# Questions to a nanobody facing the GspL/EpsL periplasmic domain

The target is the GspL/EpsL periplasmic domain-containing protein from Enterobacteriaceae.

Target, numbered in sequence along the chain: YNEAVPLLYHLQTLLLEHPELQLMEANYSQKQKSLTLKMSAKSEANIDRFCELTQSWLPMEKTEKDPVSGVWTVRNSGK

Starting nanobody, numbered the same way: QVQLQESGGGLVQAGGSLRLSCAAAGRTSIVLVMGWFRQAPGKEREFVGTMLWGVGRTYYADSVKGRFIISRDNAKNTVYLQMNSLKPEDTAVYYCAAGFNNSRDDSAFAYWGQGTQVTVSS

This is the structural model for those sequences.
């Protein structure tokens, strides 16, 4: 059973509301209890807003941007 | 990386029913959209329907609305296609597809199964 399933409802709801964001990849690590997203957007501000909106159900932060593809990596923040 | 495997295809008489299954396997990868496409000989691959995995919403091509039902088993990472009132024109290879973004366009789907043949005889 996938522990990420409750998070998927919130994530998909947010992505449906924000068509300026495109999810390219999503991974969940049971060992680290972490969700990692690869996202493209029209601007960095779109990614910043995404991270703001996720705070209510999962704190997430930008960790890096691929310099070739321009895709941002977003991961739930540690405590 | 997500591997998709379809099953449940076969030969059925017109008016009959068939249920396809698509199991998704991957250690860490997750998907948000799973769907079904089909391709008849000599035709382009066409959209059949999708399930938005997170919110549970489904969408169907007009040609199958009311006859085909997509459902899921969250615990098994499996999506189903229940095909009722089958017609000879439903004969095709049926493909399971998965991705991240809501779309009817096959180019938007990152992962594909090998296909399962459905043949509807008159």
């Amino acid at each position: 059973y996938n522990e990420a399933v409750p998070l998927l409802y919130h994530l998909q709801t947010l992505l449906l509301e924000h068509p300026e964001l495109q999810l390219m990849e999503a991974n969940y690590s049971q060992k680290q209890k972490s969700l990692t997203l690869k996202m493209s957007a029209k601007s960095e501000a779109n990614i910043d807003r995404f991270c703001e909106l996720t705070q209510s159900w999962l704190p997430m932060e930008k960790t890096e941007k691929d310099p070739v593809s321009g895709v941002w990596t977003v991961r739930n923040s540690g405590k | 990386q997500v591997q998709l495997q379809e099953s449940g295809g076969g030969l059925v008489q017109a008016g009959g029913s068939l249920r396809l299954s698509c199991a998704a396997a991957g250690r860490t990868s997750i998907v948000l959209v799973m769907g079904w496409f089909r391709q008849a000989p000599g035709k382009e691959r066409e959209f059949v329907g999708t399930m938005l995995w997170g919110v549970g919403r489904t969408y169907y091509a007009d040609s199958v609305k009311g006859r085909f039902i997509i459902s899921r088993d969250n615990a098994k990472n499996t999506v189903y296609l229940q095909m009722n009132s089958l017609k000879p024109e439903d004969t095709a290879v049926y493909y399971c597809a998965a991705g991240f973004n809501n779309s009817r366009d096959d180019s938007a789907f990152a992962y594909w199964g090998q296909g399962t043949q459905v043949t509807v005889s008159s």

Every structure and every binding outcome described here is a computed prediction; none has been measured in a laboratory.

## The outer loops, CDR1 and CDR3, and the middle loop, CDR2

I'd be much obliged if you could tell me whether Thr28Glu/Phe100Tyr improves this binder's affinity for the target. Yes, predicted affinity improves over the starting design, and the pair is carried forward. Binder residue 28, in CDR1, keeps its backbone-to-backbone hydrogen bond with target Tyr28, and the longer Glu also rests against target Tyr28 and Ser29. In CDR3, Tyr100 covers the same strand residues as Phe100 did: Leu23, Met24, Glu25 and Ala26. The added reach of Glu28 may be what helps, but the two substitutions came together, so neither can claim the gain.

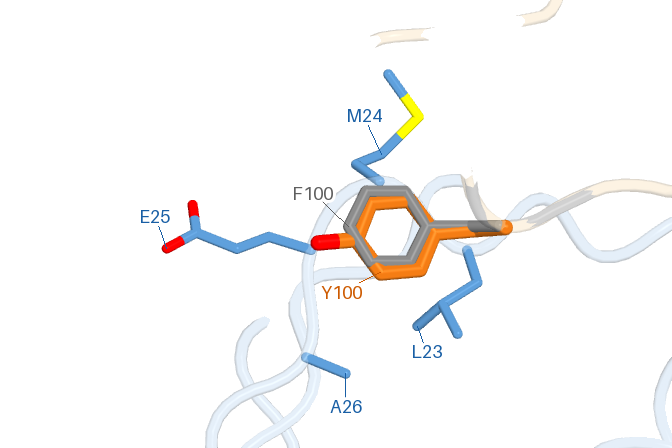
Phe100Tyr beside target residues Leu23, Met24, Glu25 and Ala26, with the old side chain in gray, the new one in orange and the target in blue. Dashes in these pictures mark polar contacts in a single prediction; some don't hold up in repeat predictions, and the text doesn't count them.

Now to CDR2. I'd be very thankful if you could tell me whether the Leu52Ile/Val55Pro variant loses or gains affinity relative to the best design so far. It is predicted to lose a great deal, and it is set aside. Before the change, Leu52 lies against target Leu16, while Val55 sits against Tyr9, Gln12 and Leu16 and its backbone hydrogen-bonds to Gln12. Afterwards the model cannot place the binder with confidence, so there are no new contacts to reason from, and the blame cannot be divided.

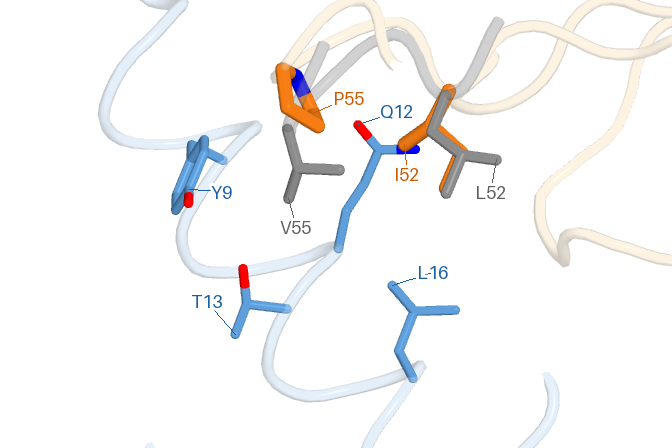
Leu52Ile and Val55Pro, shown with target residues Tyr9, Gln12, Thr13 and Leu16.

With respect to the target, does the Ile30Leu variant bind more tightly than the best design so far? No, predicted binding is about the same, and Ile30 stays. This CDR1 residue sits between the target's helix and strand, touching Tyr1, Leu8 and Ala26, with a backbone-to-backbone hydrogen bond to Ala26. Leu30 keeps that bond along with Leu8 and Ala26, and exchanges Tyr1 for Ala4 and Tyr28. The two side chains are alike in size and greasiness, which probably explains the even result.

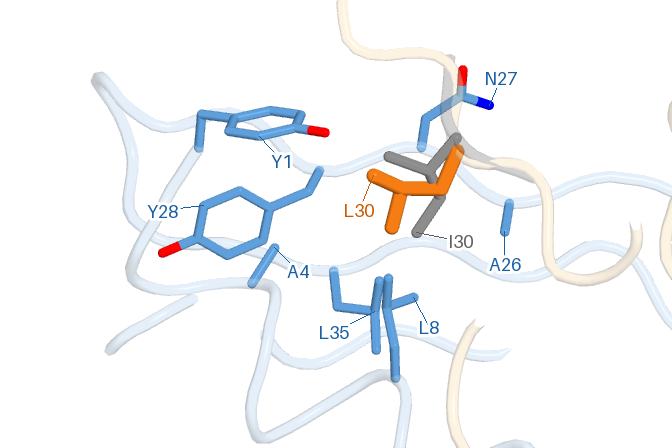
Ile30Leu, shown with target residues Tyr1, Ala4, Leu8, Ala26, Asn27, Tyr28 and Leu35.

Good or bad for binding: Leu32His? Bad, and by a large margin in the prediction, so Leu32 stays. Leu32 nestles among target Leu8, Leu11, Gln12 and Leu23, and its backbone hydrogen-bonds to Gln12. His32 keeps the backbone bond, Leu8 and Gln12, but gives up Leu11 and Leu23. Nearby, Glu28 also comes away from target Tyr28 and Ser29. A polar ring is likely a poor guest among leucines.

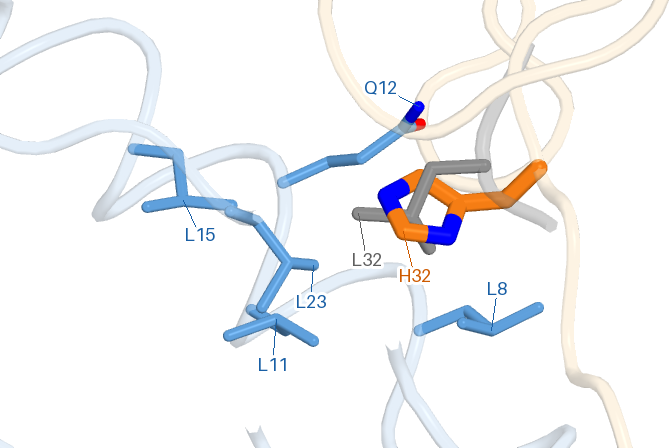
Leu32His, shown with target residues Leu8, Leu11, Gln12, Leu15 and Leu23.

What about the start of CDR1: does Glu28Ile/Ser29Gly improve the binder's affinity? No, predicted affinity drops, and the best design so far is unchanged. Glu28 had its backbone bond to target Tyr28 and its contacts with Tyr28 and Ser29; Ile28 merely grazes Asn27. Ser29 had a hydrogen bond to target Asn27, and Gly29, with no side chain to offer, makes only glancing contact there. Lost polar contacts plausibly account for the drop, though the pair leaves their shares unknown.

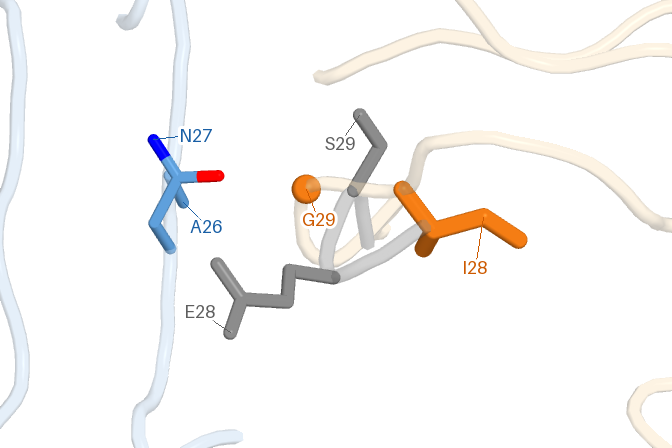
Glu28Ile and Ser29Gly near target residues Ala26 and Asn27, with the old binder laid onto the new pose.

## Along CDR2, with another look at CDR1

Does the Trp53Leu variant lose or gain affinity relative to the best design so far? It gains, according to the prediction, and Leu53 is carried forward. This is a curious one, because Trp53 was hardly engaged, lying lightly near target Leu8 and Gln12, and Leu53 is only lightly near Gln12. Its neighbor Leu52 does pick up contact with Gln12. Perhaps a large aromatic ring with so little to hold is simply no asset here, but the contacts explain the gain only weakly.

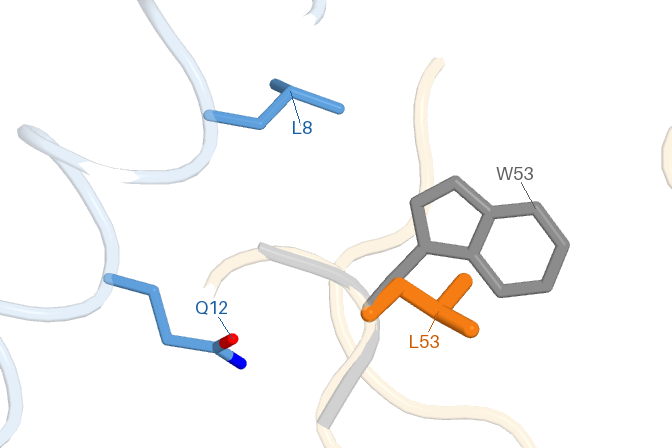
Trp53Leu, shown with target residues Leu8 and Gln12.

One step back along the loop, does Leu52Pro make the binder hold more tightly? No; predicted binding is far weaker, and Leu52 stays. Leu52 rests on target Gln12 and Leu16, whereas Pro52 only skims Gln12 and loses Leu16. There are gains elsewhere: Val55 reaches Thr13, and the Tyr100 side chain hydrogen-bonds to the backbone of Ala26. They evidently do not compensate. The smaller proline probably fills the space beside Leu16 less well.

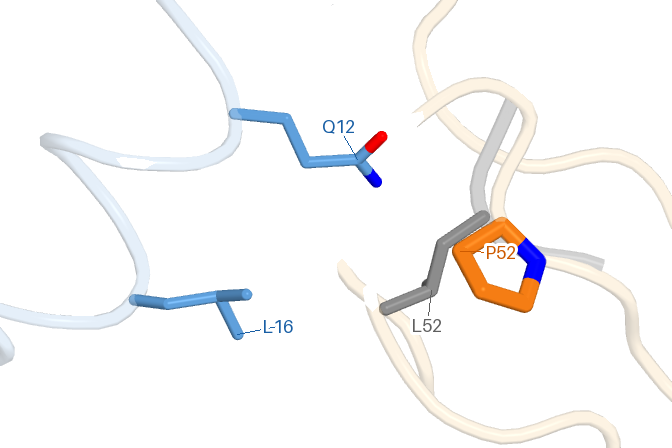
Leu52Pro, shown with target residues Gln12 and Leu16.

Good or bad for binding: Glu28Tyr/Leu53Met? Bad, says the prediction, and neither substitution is kept. Yet look at the contacts. Tyr28 on the binder keeps the backbone bond to the target's own Tyr28 and still touches Tyr28 and Ser29, while Met53 stays lightly near Gln12, just as Leu53 did. Nothing in this list explains the loss, and we should leave it at that.

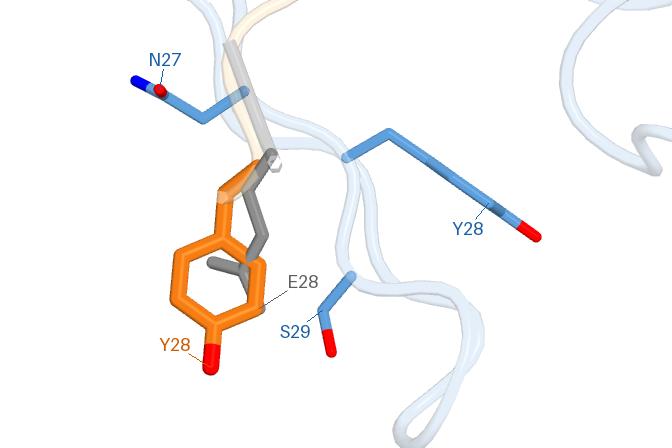
Glu28Tyr, shown with target residues Asn27, Tyr28 and Ser29.

Shall we try a greasy residue at 28 and an aromatic one at 52: does Glu28Leu/Leu52Tyr improve affinity? No, predicted affinity drops, and the best design so far stands. Leu28 keeps the backbone bond to target Tyr28 and the contact with Ser29, but no longer rests against Tyr28's side. Tyr52 touches the same Gln12 and Leu16 as Leu52. The lost contact at 28 may contribute, but the larger ring at 52 cannot be cleared of blame.

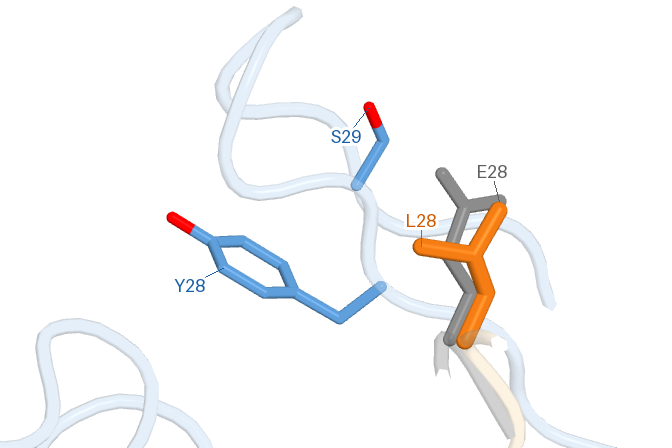
Glu28Leu, shown with target residues Tyr28 and Ser29.

## The greasy center and the CDR3 aromatic

Does the Ser29Val/Ile30Asp variant lose or gain affinity relative to the best design so far? It loses heavily in the prediction, and is dropped. Val29 gives up the hydrogen bond to target Asn27 and makes only slight contact with Ala26, Asn27 and Tyr28. Asp30 gives up Leu8, Ala26 and Tyr28, along with the backbone bond to Ala26, and is left lightly near Asn2 and Leu8. A negative charge is likely unwelcome where Ile30 sat, though Val29 may share in the damage.

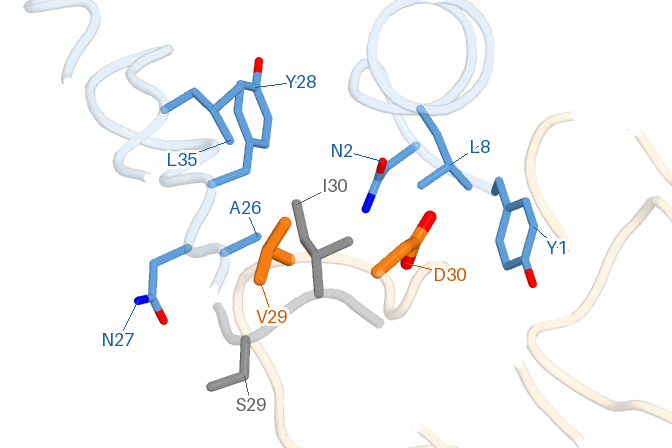
Ser29Val and Ile30Asp, shown with target residues Tyr1, Asn2, Leu8, Ala26, Asn27, Tyr28 and Leu35.

With respect to the target, does Leu32Lys/Leu52Met bind more tightly? No; binding is predicted to be far weaker, and both leucines stay. Leu32 had Leu8, Leu11 and Leu23 around it and a backbone bond to Gln12; Leu52 had Gln12 and Leu16. The variant yields no placement firm enough to compare. A charged Lys among leucines is a reasonable suspect, but the pair does not prove it.

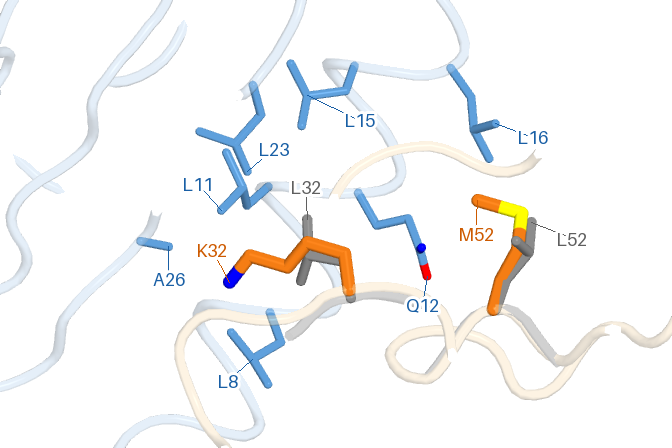
Leu32Lys and Leu52Met near target residues Leu8, Leu11, Gln12, Leu15, Leu16, Leu23 and Ala26, with the variant laid onto the earlier design's pose.

Good or bad for binding: Leu52Ile/Tyr100Arg? Bad, with a large predicted loss, so neither is kept. Tyr100 had been lying across target Leu23, Met24, Glu25 and Ala26, and Leu52 against Gln12 and Leu16. Once more the model settles on no trustworthy arrangement. Arg100 replaces an aromatic ring with a flexible charged chain, which may suit this strand poorly, but Ile52 has now appeared in two failing pairs and never by itself.

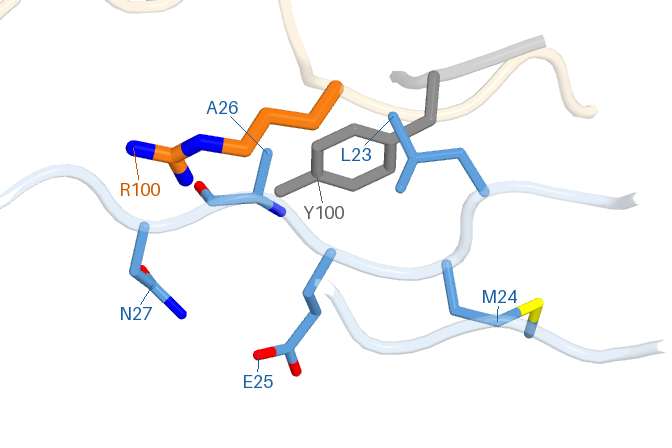
Tyr100Arg, shown with target residues Leu23, Met24, Glu25, Ala26 and Asn27.

## Ser29 and its surroundings

Would you expect Ser29Thr to improve the binder's affinity? It does not; predicted affinity holds about steady, and Ser29 remains. Thr29 makes the same hydrogen bond to target Asn27. Both side chains carry a hydroxyl group, which is probably why the exchange costs so little.

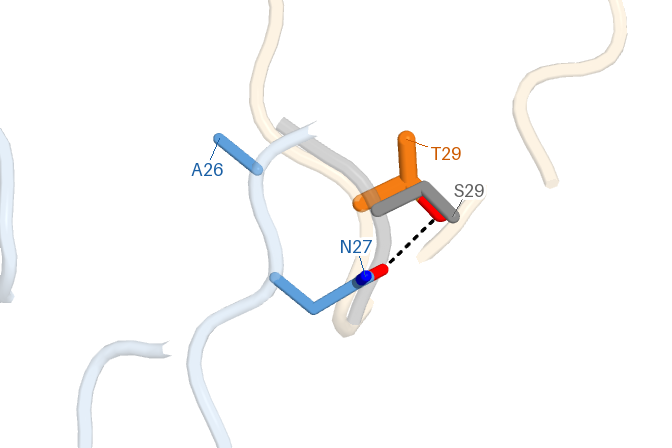
Ser29Thr, shown with target residues Ala26 and Asn27.

And Ser29Pro/Asn102Ser: does it lose or gain affinity relative to the best design so far? It loses heavily by prediction, and is not carried forward. The binder now sits differently on the target. Pro29 has no hydrogen bond to Asn27 and only brushes Asn2 and Val5. In CDR3, Asn102 had touched Leu16; Ser102 instead meets Glu25 and forms hydrogen bonds with Ala26 and Asn27. New polar contacts are no guarantee of a better design, and with the whole pose moved, no single cause can be picked out.

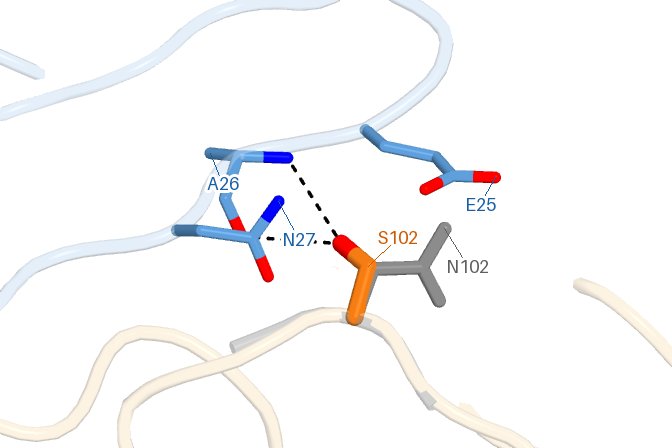
Asn102Ser near target residues Glu25, Ala26 and Asn27, with the old binder laid onto the new pose.

Does Ser29Gly/Val55Glu bind the target more tightly? No; predicted binding is far weaker, and the best design so far stands. Gly29 loses the hydrogen bond to Asn27. Glu55 keeps its backbone bond to Gln12, but its side chain no longer rests on Tyr9, Gln12 or Leu16. Contacts slip elsewhere too: Leu32 leaves Leu8, Leu52 leaves Leu16, and Asn101 loses its bond to the backbone of Leu23. A charge in Val55's greasy place is a likely contributor, alongside the loss at 29.

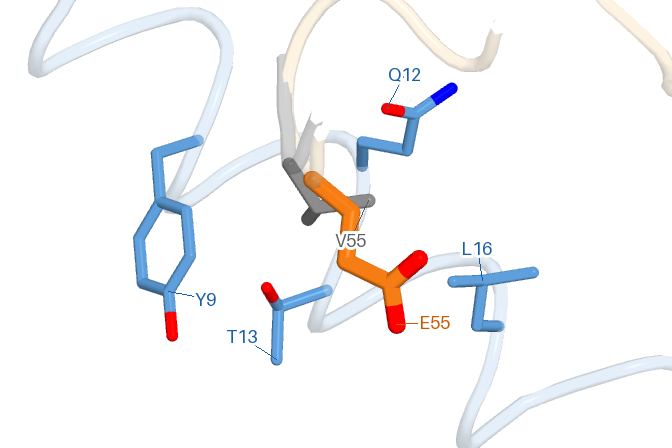
Val55Glu, shown with target residues Tyr9, Gln12, Thr13 and Leu16.

## The tip of CDR2 and the CDR3 aromatic again

Good or bad for binding: Gly54Tyr/Asn102Lys? Good, in the prediction, and both are carried forward. Gly54 offered only a backbone hydrogen bond to target Gln12. Tyr54 keeps it and spreads over Val5, Leu8, Tyr9 and Gln12. Lys102 still touches Leu16, as Asn102 did. Leu53 gains a backbone bond to Gln12, while Leu52 loses its contact with that residue. The new aromatic surface is the likelier source of the gain, but Lys102 was never tried apart from it.

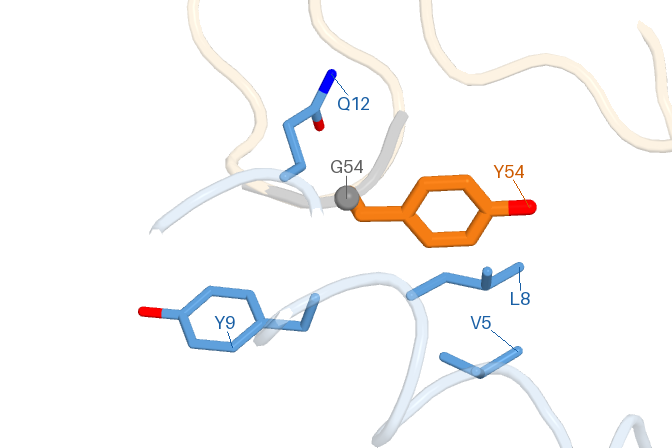
Gly54Tyr, shown with target residues Val5, Leu8, Tyr9 and Gln12.

If a large residue is welcome at 54, does Ser29Glu/Tyr54Ile improve affinity further? No, predicted affinity drops sharply, and Ser29 and Tyr54 stay. Ile54 keeps Leu8, Tyr9, Gln12 and the backbone bond, but loses Val5. Leu53 loses its backbone bond to Gln12, and Val55 its contact with Leu16. Meanwhile Glu29 comes close to target Glu25, and like charges repel. That repulsion and the smaller side chain at 54 may both matter; the pair does not separate them.

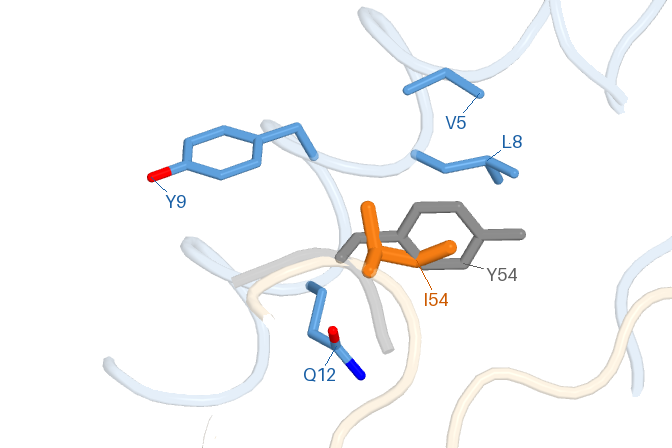
Tyr54Ile, shown with target residues Val5, Leu8, Tyr9 and Gln12.

Does the Tyr100Phe variant, then, lose or gain affinity relative to the best design so far? Neither, to speak of: the prediction puts the two about level, and Tyr100 stays. Phe100 covers the same Leu23, Met24, Glu25 and Ala26, and Asn101 adds a contact with Leu23. The aromatic ring seems to matter here more than the hydroxyl group.

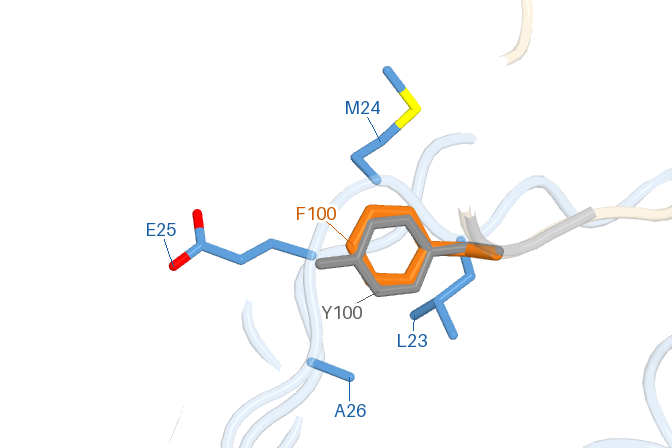
Tyr100Phe, shown with target residues Leu23, Met24, Glu25 and Ala26.

The best design overall is therefore the one carrying Thr28Glu, Trp53Leu, Gly54Tyr, Phe100Tyr and Asn102Lys, predicted to bind far better than the start.

Final design: QVQLQESGGGLVQAGGSLRLSCAAAGRESIVLVMGWFRQAPGKEREFVGTMLLYVGRTYYADSVKGRFIISRDNAKNTVYLQMNSLKPEDTAVYYCAAGYNKSRDDSAFAYWGQGTQVTVSS

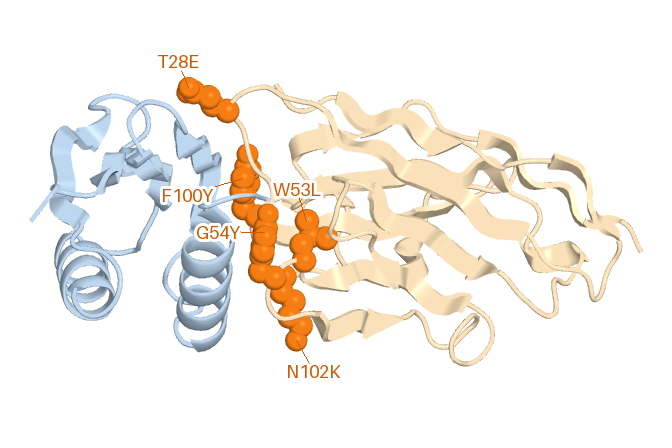
The whole final complex, with the target in pale blue, the binder in pale orange and the side chains that differ from the start as orange spheres.

## What this target wants from a binder

The predictions favor a greasy center. Leu32 belongs among target Leu8, Leu11 and Leu23: His alone costs a great deal, and Lys fails in a pair. Position 30 accepts Ile or Leu, while Asp fails alongside another change. Leu52 is best left alone, since Pro by itself is very costly and Ile, Met and Tyr all appear in losing pairs. Val55 suits its place by Tyr9 and Leu16; Pro and Glu there also fail, though never alone.

Around that center, aromatic rings are favored at two places. Position 100 takes Tyr or Phe equally well against the strand from Leu23 to Ala26, and Arg looks doubtful. Tyr54 appears to suit Val5, Leu8, Tyr9 and Gln12, although it arrived with Lys102. A ring is not welcome everywhere, though: at 53, Leu is favored over Trp.

At the strand's edge, position 29 wants a small hydroxyl side chain, Ser or Thr, to bond with Asn27. Gly, Val, Pro and Glu all sit in losing pairs, and Glu also brings a charge near the target's Glu25. At 28, Glu is the favored choice so far, with Ile, Leu and Tyr each in a pair that loses. Asn101, never varied, bonds to Gln22 and to the backbone of Leu23, and seems worth keeping.

What should a designer avoid? Above all, charged or polar side chains in the leucine-lined center, and proline at 52. And where two substitutions traveled together, try them separately before trusting either lesson.